# Recognition of a cold-shock domain by an antibody Fv

The target was a cold-shock domain-containing protein from Nitrobacteraceae, and the sequence used may represent a single domain of it.

Target sequence: MYTGTLVKYLDKRGFGFIAIGAGTDDDRAFFVHISELQKAGVDIPRVGEEFLFDVAEREDGKTRAINLRAL

Starting Fv, VH and VL: VH: EVQLQQSGPELVQPGASVKISCKTSGYTFTNFMVHWVKQSHGKSLEWIGGIMPKNGRTSYKQSFKDKATLTVDKSSSTAYMELNSLTSEDSAVYYCATGPLRYWGQGTLVTVSA VL: DILLTQSPAILSVSPGERVSFSCRASQSVDVDLHWFQQRINGSPRLLIEYVNLLRSGIPSRFSGSGSGTDFTLTINSVESEDIADYYCQQDDSLPWTFGSGTKLEIK

Modelled complex:
């Protein structure tokens, strides 16, 4: 379970990125689909919103933010 | 600053093996797979596979499954690729990359000579 | 395997011209299409991720567009430092694949 901030959201594309650890050794951004944001009760995503989330990892190591909860 | 520093060029005989290192710094090594990419002279880039340092899990392109072996040493934040049973077709520049392909090593030239 | 076809193989333009690079995928890669620059003797450099998201530090003269199977990289006004090979890459599905590349030359 991670805590991160929505740093980018592409309205017309229905996805964005949640970042953790900005400016630290753990600085990472994770792809998030609008459906995960909607499950967390966020219909209109805004940059700067904070979430608790899990990371799902594919066999090739690609990651997505899942199981979001708004903070 | 994220850096991936690869070992130097290799001149090897057919049938031999070579082990290329990729020492990482500037990020948390266990957070990202290290990927390896082949570029033969005058040709495009070809993904070989990747390894997750946290648990050693690997993924390979099928054509490299019996050619390449990926390992990591977490204590030194270093990834390795071993190429076995070398032939002239293995002569190429080999890159490591991470994040997943945001940061690249400088490349390691492998030359297989008769 | 998803084939990425880049055309043309060579683009030759004058400084200041607008240039576009084509990448076509053999099946949809959704938004998982990325663009790389490789200068002579250099490593690949990620320019654009997810079709149109410019990486930090990349000049704004670079842009991307497209969706599904048909993608374009554009340099609005070519500079001499842009002389390089350009590759598209997909990571929608395994194995990850790169396009054949387009070489940019300055007349």
């Amino acid at each position: 379970m991670y805590t991160g901030t929505l740093v980018k959201y592409l309205d017309k594309r229905g996805f964005g990125f949640i970042a953790i650890g900005a400016g630290t050794d753990d600085d990472r951004a994770f792809f998030v689909h609008i459906s995960e944001l909607q499950k967390a009760g966020v219909d209109i995503p805004r940059v700067g919103e904070e979430f608790l989330f899990d990371v799902a990892e594919r066999e090739d190591g690609k990651t997505r933010a899942i199981n979001l909860r708004a903070l | 600053e994220v850096q991936l520093q690869q070992s130097g060029p290799e001149l090897v005989q057919p049938g031999a093996s070579v082990k290329i290192s990729c020492k990482t710094s500037g990020y948390t090594f266990t957070n990202f797979m290290v990927h390896w990419v082949k570029q033969s002279h005058g040709k495009s880039l070809e993904w070989i596979g990747g390894i997750m340092p946290k648990n050693g899990r690997t993924s390979y392109k099928q054509s490299f499954k019996d050619k390449a072996t990926l390992t990591v040493d977490k204590s030194s934040s270093t990834a390795y690729m071993e190429l076995n049973s070398l032939t002239s077709e293995d002569s190429a520049v080999y890159y490591c990359a991470t994040g997943p392909l945001r940061y690249w090593g400088q490349g390691t030239l492998v030359t297989v000579s008769a | 395997d998803i084939l990425l076809t880049q055309s043309p193989a060579i683009l030759s333009v004058s400084p200041g011209e607008r240039v576009s690079f084509s990448c076509r995928a053999s099946q949809s890669v959704d938004v998982d299409l990325h663009w790389f620059q490789q200068r002579i003797n250099g490593s690949p450099r990620l320019l654009i991720e997810y079709v149109n998201l410019l990486r930090s530090g990349i000049p704004s003269r670079f842009s991307g567009s497209g969706s599904g199977t048909d993608f374009t990289l554009t340099i609005n006004s070519v500079e001499s430092e842009d002389i390089a090979d350009y590759y598209c890459q997909q990571d929608d599905s395994l194995p990850w694949t790169f396009g054949s590349g387009t070489k940019l030359e300055i007349k």

The site included an aromatic patch, formed by Phe15, Phe17 and Phe31 and bordered by Lys8, Leu10 and Arg13. It also took in an acidic loop around Asp26 and a highly charged hairpin running from Glu57 to Lys62.

Antibody residues are marked VH or VL and numbered sequentially along each chain; unmarked residues belong to the target. However plausible, the structures and binding effects described here were computed, not measured. Each mutant was made from, and compared with, the best design so far, called the reference.

## 1. VH Asn31 and VL Trp96

Glycine in place of VH Asn31, with tyrosine in place of VL Trp96, was predicted to impair binding. The asparagine had hydrogen-bonded to Asp26 and rested against Arg28, while the tryptophan had hydrogen-bonded to Asp60 and contacted Lys62. Smaller side chains may have weakened either attachment, but the mutant could not be placed reliably on the target.

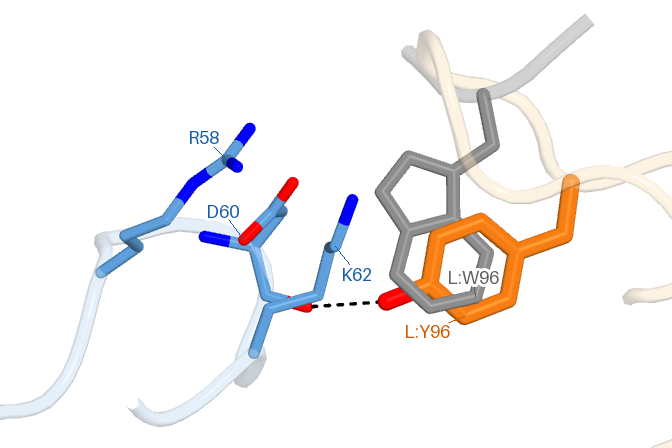
Tyrosine in place of VL Trp96 near Arg58, Asp60 and Lys62, with the old side chain gray, the new one orange and target residues blue. Dashes in these pictures mark polar contacts in a single prediction; the discussion ignores those that don't recur across predictions.

## 2. VL Tyr50 and VL Val51

With leucine in place of both VL Tyr50 and VL Val51, the mutant ranked lower. The tyrosine had lain against the phenylalanine patch, and the valine against Arg13. No dependable structure emerged, though leucine plausibly matched the aromatic surface less well than a flat ring did.

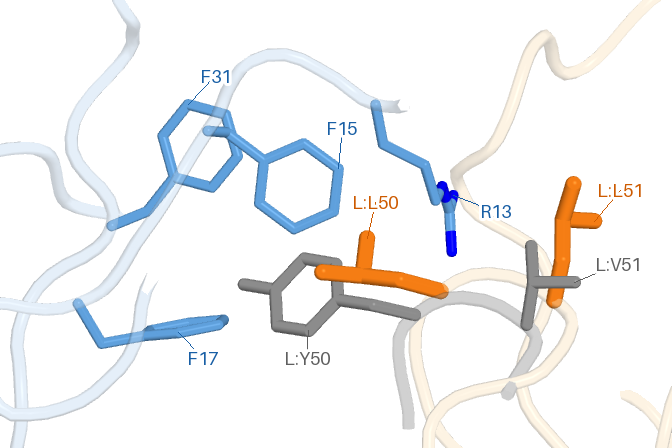
Leucines in place of VL Tyr50 and VL Val51, with Arg13, Phe15, Phe17 and Phe31.

## 3. VH Phe32 and VH Gly99

Glutamine in place of VH Phe32 and lysine in place of VH Gly99 increased predicted affinity. The glycine had made no lasting contact, whereas the lysine formed a salt bridge with Asp27 and hydrogen bonds to the backbone of Asp25 and Asp27. The glutamine only grazed Arg28, where phenylalanine had packed, and VH Thr28 gained a backbone hydrogen bond to Asp26. A positive charge at the acidic loop was the likeliest benefit, although neither edit was tested alone. This mutant became the reference.

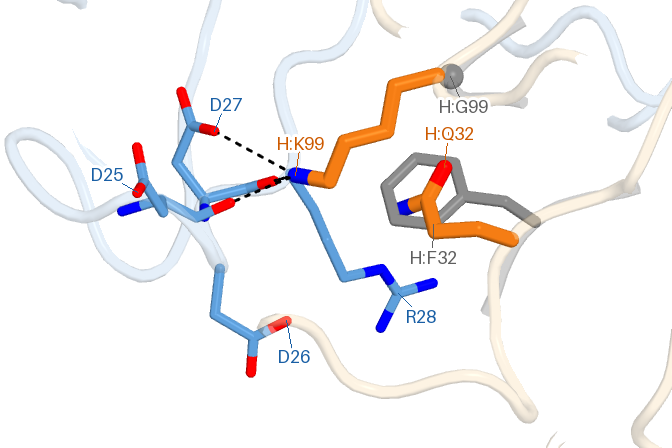
Lysine in place of VH Gly99 and glutamine in place of VH Phe32, beside Asp25, Asp26, Asp27 and Arg28.

## 4. VH Asn31, VH Ser59 and VL Leu94

Serine in place of VH Asn31, aspartate in place of VH Ser59 and proline in place of VL Leu94 left the ranking essentially unchanged. The aspartate hydrogen-bonded to the backbone of Asp60 but brought like charges together, so gain and cost may have cancelled. The proline kept contact with Asp60 alone, the serine made none, and some backbone hydrogen bonds at the acidic loop lapsed. The edits were not kept.

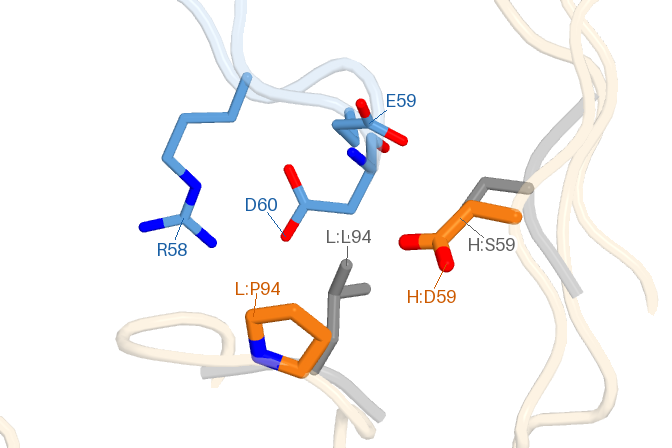
Aspartate in place of VH Ser59 and proline in place of VL Leu94, near Arg58, Glu59 and Asp60.

## 5. VL Tyr50 and VL Asp91

With arginine in place of VL Tyr50 and glutamate in place of VL Asp91, predicted affinity decreased sharply. The aspartate had formed a salt bridge with Lys62 and backbone hydrogen bonds to Arg58 and Lys62. The mutant's binding geometry was uncertain, but a longer acid may have fitted poorly there, while arginine put a charge where a ring had met the aromatic patch.

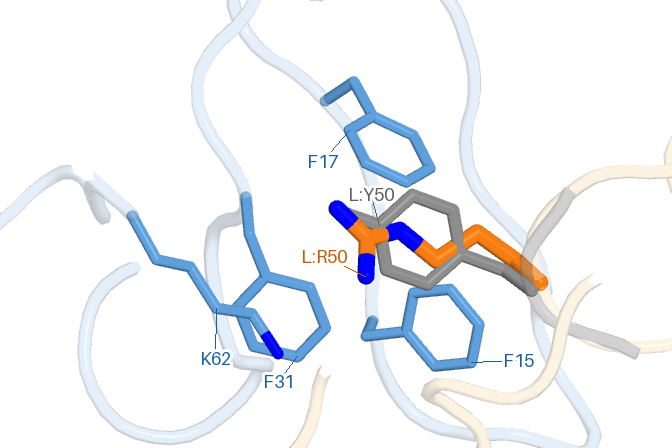
Arginine in place of VL Tyr50, superimposed on the reference pose, with Phe15, Phe17, Phe31 and Lys62.

## 6. VH Asn31 and VL Asp92

Tyrosine in place of VH Asn31 and leucine in place of VL Asp92 made little difference to predicted binding. VL position 92 bonded to Arg58 through its backbone, which leucine preserved, probably explaining the tolerance. The tyrosine added packing against Arg28 without evident net benefit, and the reference stood.

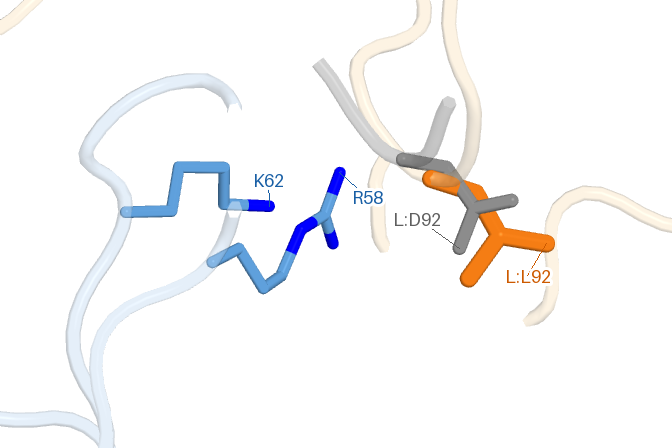
Leucine in place of VL Asp92, with Arg58 and Lys62.

## 7. VL Tyr50, VL Leu53 and VL Ser93

A mutant carrying glutamate in place of VL Tyr50, isoleucine in place of VL Leu53 and threonine in place of VL Ser93 ranked lower. The tyrosine and leucine had together covered Lys8, Leu10, Phe15 and Phe17; the serine had merely brushed Arg58. Burying a carboxylate on that largely nonpolar surface would be costly, though the model was too uncertain to confirm this.

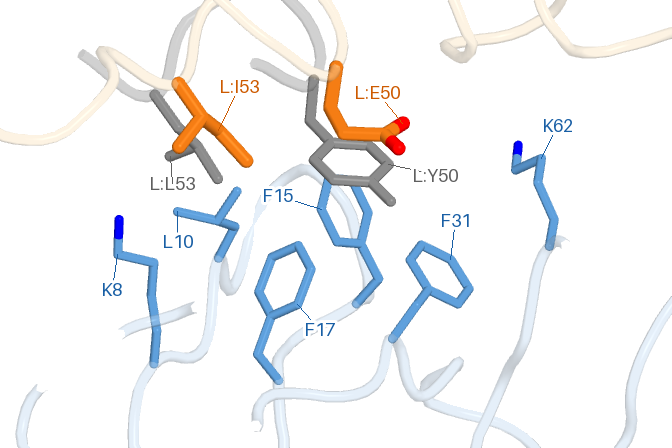
Isoleucine in place of VL Leu53 and glutamate in place of VL Tyr50, near Lys8, Leu10, Phe15, Phe17 and Phe31.

## 8. VH Thr28 and VL Leu94

Isoleucine in place of VH Thr28, with arginine in place of VL Leu94, was predicted to impair binding. The threonine had hydrogen-bonded to Asp26, which an isoleucine side chain cannot do. Arginine might seem suited to Glu59 and Asp60, where the leucine had rested, yet no convincing complex emerged to support that pairing.

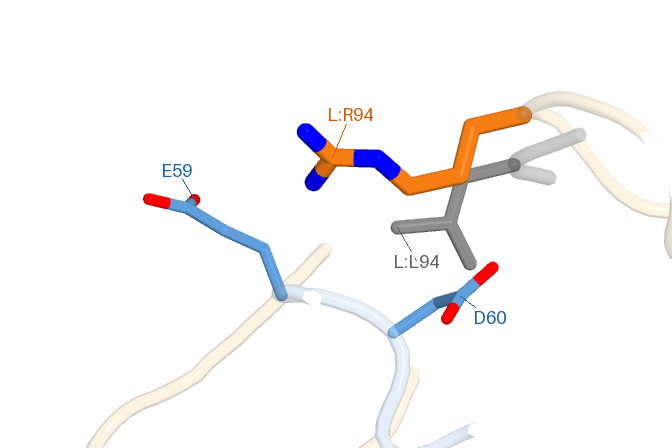
Arginine in place of VL Leu94, beside Glu59 and Asp60.

## 9. VH Arg57, VL Leu53 and VL Trp96

Glutamate in place of VH Arg57, phenylalanine in place of VL Leu53 and tyrosine in place of VL Trp96 decreased predicted affinity. The charge reversal removed a salt bridge with Glu57 and contacts with Glu59. The phenylalanine lost touch with Leu10, while the tyrosine retained the hydrogen bond to Asp60. The Fv shifted, and new contacts, including those of VH His35 with Asp60, apparently failed to compensate.

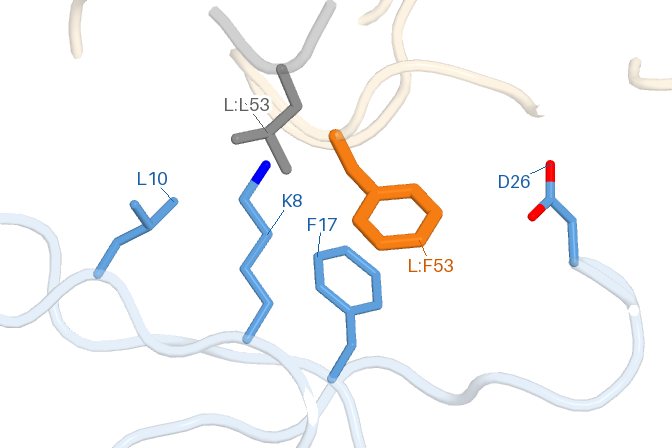
Phenylalanine in place of VL Leu53, with Lys8, Leu10, Phe17 and Asp26.

## 10. VL Asp91 and VL Leu94

With serine in place of VL Asp91 and phenylalanine in place of VL Leu94, the mutant ranked far lower. Serine removed a charged partner of Lys62, and the bulky ring may have crowded Glu59 and Asp60. Both explanations rested on the old contacts, since the new arrangement was poorly defined.

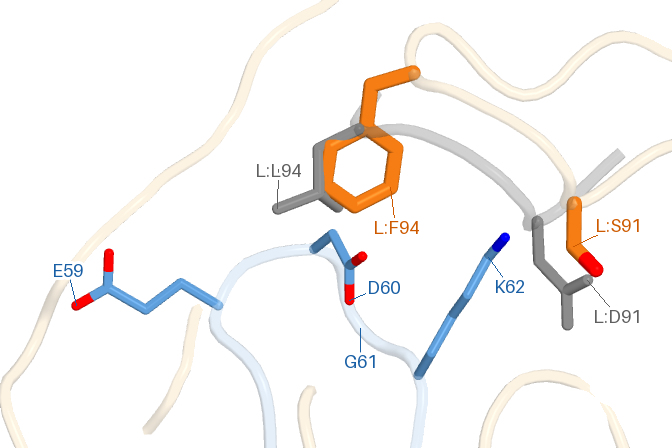
Phenylalanine in place of VL Leu94 and serine in place of VL Asp91, along Glu59, Asp60, Gly61 and Lys62.

## 11. VL Leu94 and VL Trp96

Threonine in place of VL Leu94, with histidine in place of VL Trp96, was predicted to improve binding. The histidine preserved the hydrogen bond and packing at Asp60, and the threonine touched Asp60 but no longer Glu59. Nearby, VH Lys54 gained a salt bridge with Glu57 and VH Ser59 met Asp60. Smaller, polar side chains perhaps let the charged hairpin settle more comfortably. Both edits joined the reference.

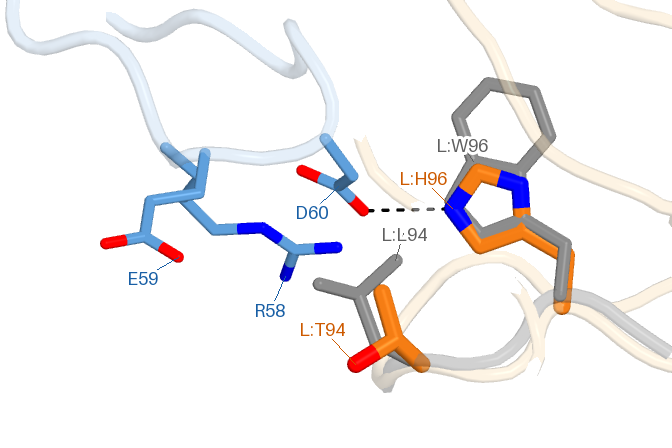
Histidine in place of VL Trp96 and threonine in place of VL Leu94, near Arg58, Glu59 and Asp60.

## 12. VH Tyr27 and VL Tyr50

With arginine in place of VH Tyr27 and glutamate in place of VL Tyr50, predicted affinity decreased. The arginine turned a marginal contact with Asp26 into a salt bridge, but the glutamate reached only Phe17 of the aromatic patch. That loss, together with broken polar links elsewhere to Asp26, Glu57 and Lys62, seemed to outweigh the new ion pair.

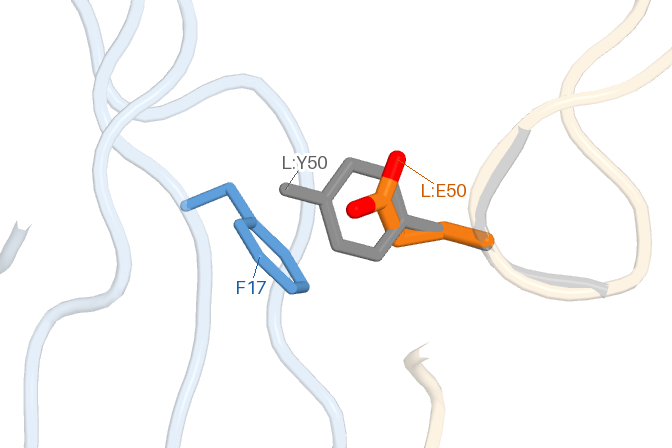
Glutamate in place of VL Tyr50 beside Phe17, with the reference binder superimposed on the new pose.

## 13. VH Arg57 and VL Tyr50

The mutant with threonine in place of VH Arg57 and lysine in place of VL Tyr50 ranked lower. In this reference the arginine only skimmed Glu59, so little contact was lost there. The lysine still spanned the phenylalanines but brought its charge close to Lys62, suggesting that the same contacts were being made with less suitable chemistry.

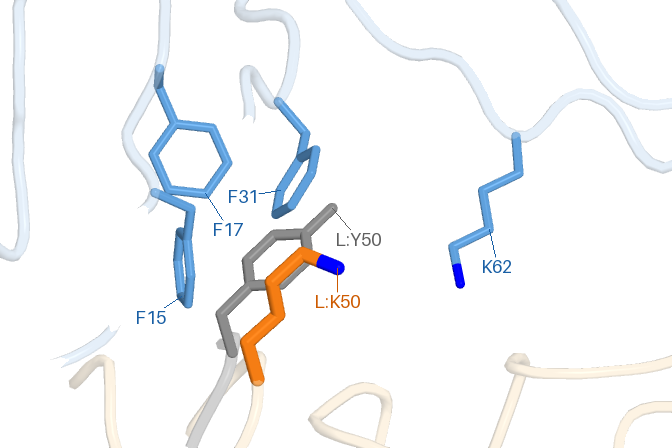
Lysine in place of VL Tyr50, with Phe15, Phe17, Phe31 and Lys62.

## 14. VH Gln32 and VL Tyr50

Arginine in place of VH Gln32, with isoleucine in place of VL Tyr50, was predicted to impair binding severely. The glutamine had held no stable contact, whereas the tyrosine had covered the aromatic patch. Branched isoleucine may have been a poor substitute for a ring, but without a trustworthy structure, interference from the arginine remained possible too.

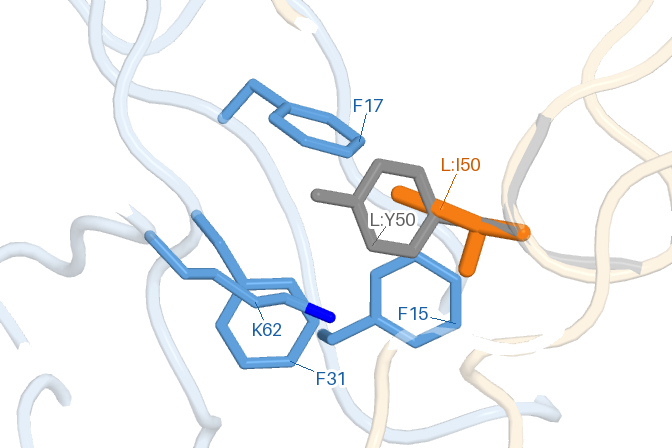
Isoleucine in place of VL Tyr50, superimposed on the reference pose, with Phe15, Phe17, Phe31 and Lys62.

## 15. VH Ser59 and VL Asp32

Alanine in place of VH Ser59 and glutamate in place of VL Asp32 left predicted affinity about level. The alanine maintained packing against Asp60. The glutamate kept the salt bridge with Lys62 and also reached Arg64, a gain perhaps offset when VL Asp91 lost its backbone hydrogen bond to Lys62. Neither edit was retained.

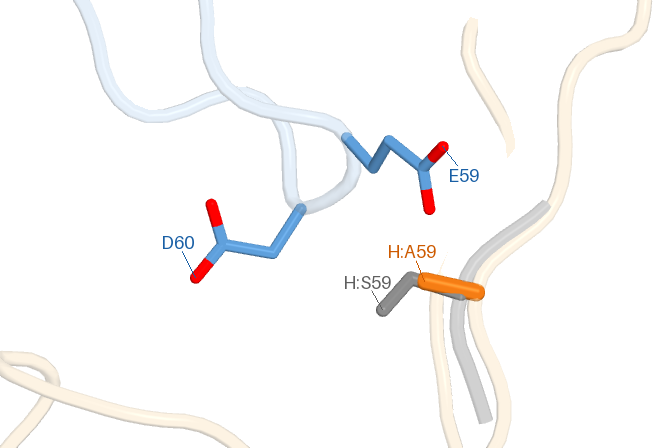
Alanine in place of VH Ser59, beside Glu59 and Asp60.

## 16. VH Met52 and VL Asp91

Leucine in place of VH Met52 and histidine in place of VL Asp91 decreased predicted affinity. Leucine, like methionine, scarcely met Glu57, although the salt bridge from VH Lys54 to that residue disappeared. The histidine kept the backbone bond to Arg58 but gave up all contact with Lys62, probably the greater cost.

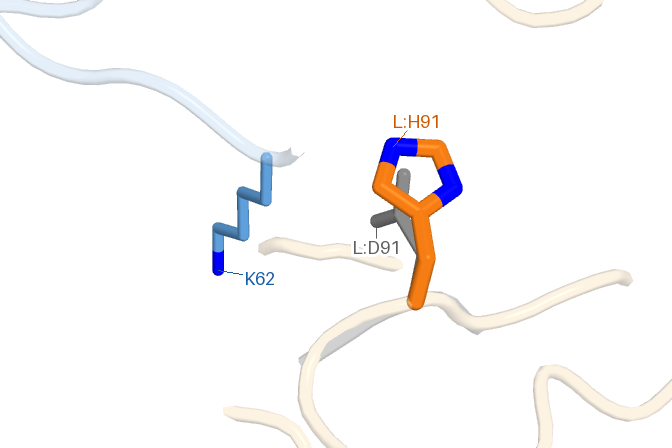
Histidine in place of VL Asp91, with Lys62.

## 17. VH Lys99, VL Asn52 and VL His96

With leucine in place of VH Lys99, isoleucine in place of VL Asn52 and phenylalanine in place of VL His96, the mutant ranked lower. The leucine and phenylalanine still touched Asp27 and Asp60, respectively, but offered neither charge nor side-chain hydrogen bonds. Covering carboxylates with nonpolar groups likely cost more than the isoleucine gained by packing against Leu10 and Arg13.

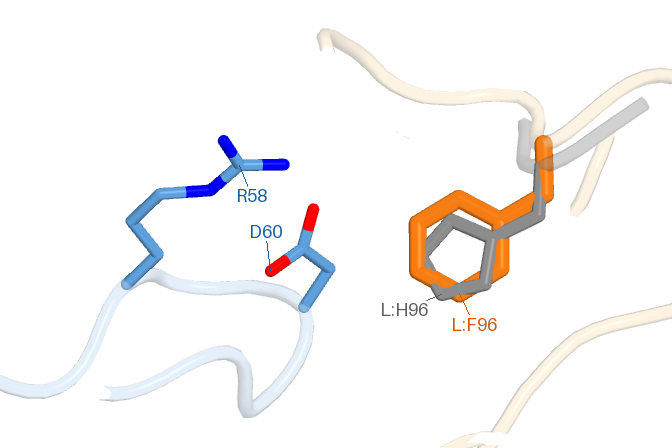
Phenylalanine in place of VL His96, near Arg58 and Asp60.

## 18. VH Thr28, VL Val31 and VL Arg55

Asparagine in place of VH Thr28, glutamine in place of VL Val31 and lysine in place of VL Arg55 greatly increased predicted affinity. Where valine had touched Phe15 and Phe31, the glutamine lay across Leu10, Phe15 and Phe17 and hydrogen-bonded to Lys8. The lysine, unlike the unengaged arginine, held Asp27 by a salt bridge and a hydrogen bond to its backbone. The asparagine surrendered threonine's bonds to Asp26.

The Fv also shifted, so that VH Lys99 paired with Asp26, VH Gln32 bonded to Arg28 and VH Arg102 reached the backbone of Asp25, while some links to the hairpin lapsed. Fuller engagement of the acidic loop and the edge of the aromatic patch may explain the gain, which could not be assigned to any single edit. This mutant became the reference.

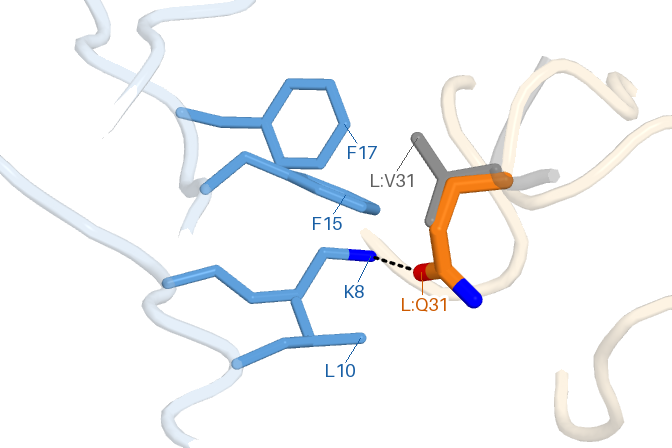
Glutamine in place of VL Val31 near Lys8, Leu10, Phe15 and Phe17, with the reference binder superimposed on the new pose.

## The resulting design

Mutant 18 was the best design overall and ranked far higher than the starting Fv. It carried the edits of mutants 3, 11 and 18: VH Asn28, VH Gln32, VH Lys99, VL Gln31, VL Lys55, VL Thr94 and VL His96.

Final Fv: VH: EVQLQQSGPELVQPGASVKISCKTSGYNFTNQMVHWVKQSHGKSLEWIGGIMPKNGRTSYKQSFKDKATLTVDKSSSTAYMELNSLTSEDSAVYYCATKPLRYWGQGTLVTVSA VL: DILLTQSPAILSVSPGERVSFSCRASQSVDQDLHWFQQRINGSPRLLIEYVNLLKSGIPSRFSGSGSGTDFTLTINSVESEDIADYYCQQDDSTPHTFGSGTKLEIK

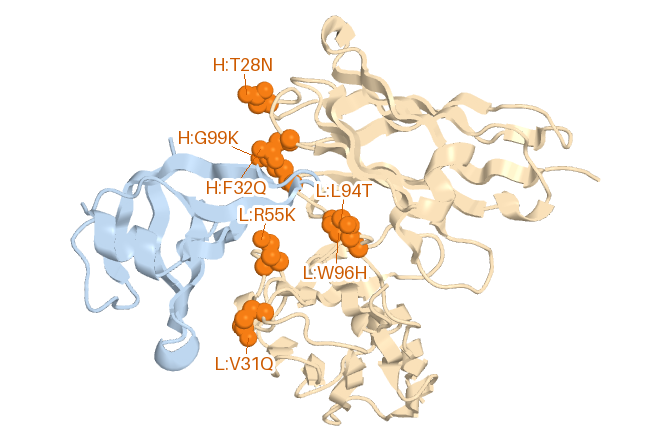
The final complex, with the target pale blue, the binder pale orange and side chains that differ from the start as orange spheres.

## What the target asks of a binder

Because edits always came in groups, preferences at single positions remain inferences. At the aromatic patch, the predictions favored keeping VL Tyr50, which in the final model lay against Phe17 and Ala29 and hydrogen-bonded to Lys62. Every mutant with an aliphatic or charged replacement ranked lower. Beside it, VL Gln31 combined packing with a hydrogen bond to Lys8, and VL Leu53 covered Val7 and Lys8.

At the acidic loop, the predictions favored positive side chains, supplied by VH Lys99, VH Arg102 and VL Lys55. At the hairpin, they favored acids facing Lys62: aspartate specifically at VL position 91, and either aspartate or glutamate at VL position 32. Asp60 was best served by compact polar neighbors, VL Thr94 and the hydrogen-bonding VL His96. VL position 92, which acted through its backbone, tolerated a very different side chain.

The features to avoid, by the same predictions, were charge on the phenylalanine patch, loss of the aspartate partnering Lys62, and nonpolar groups in place of the polar partners of the target's carboxylates.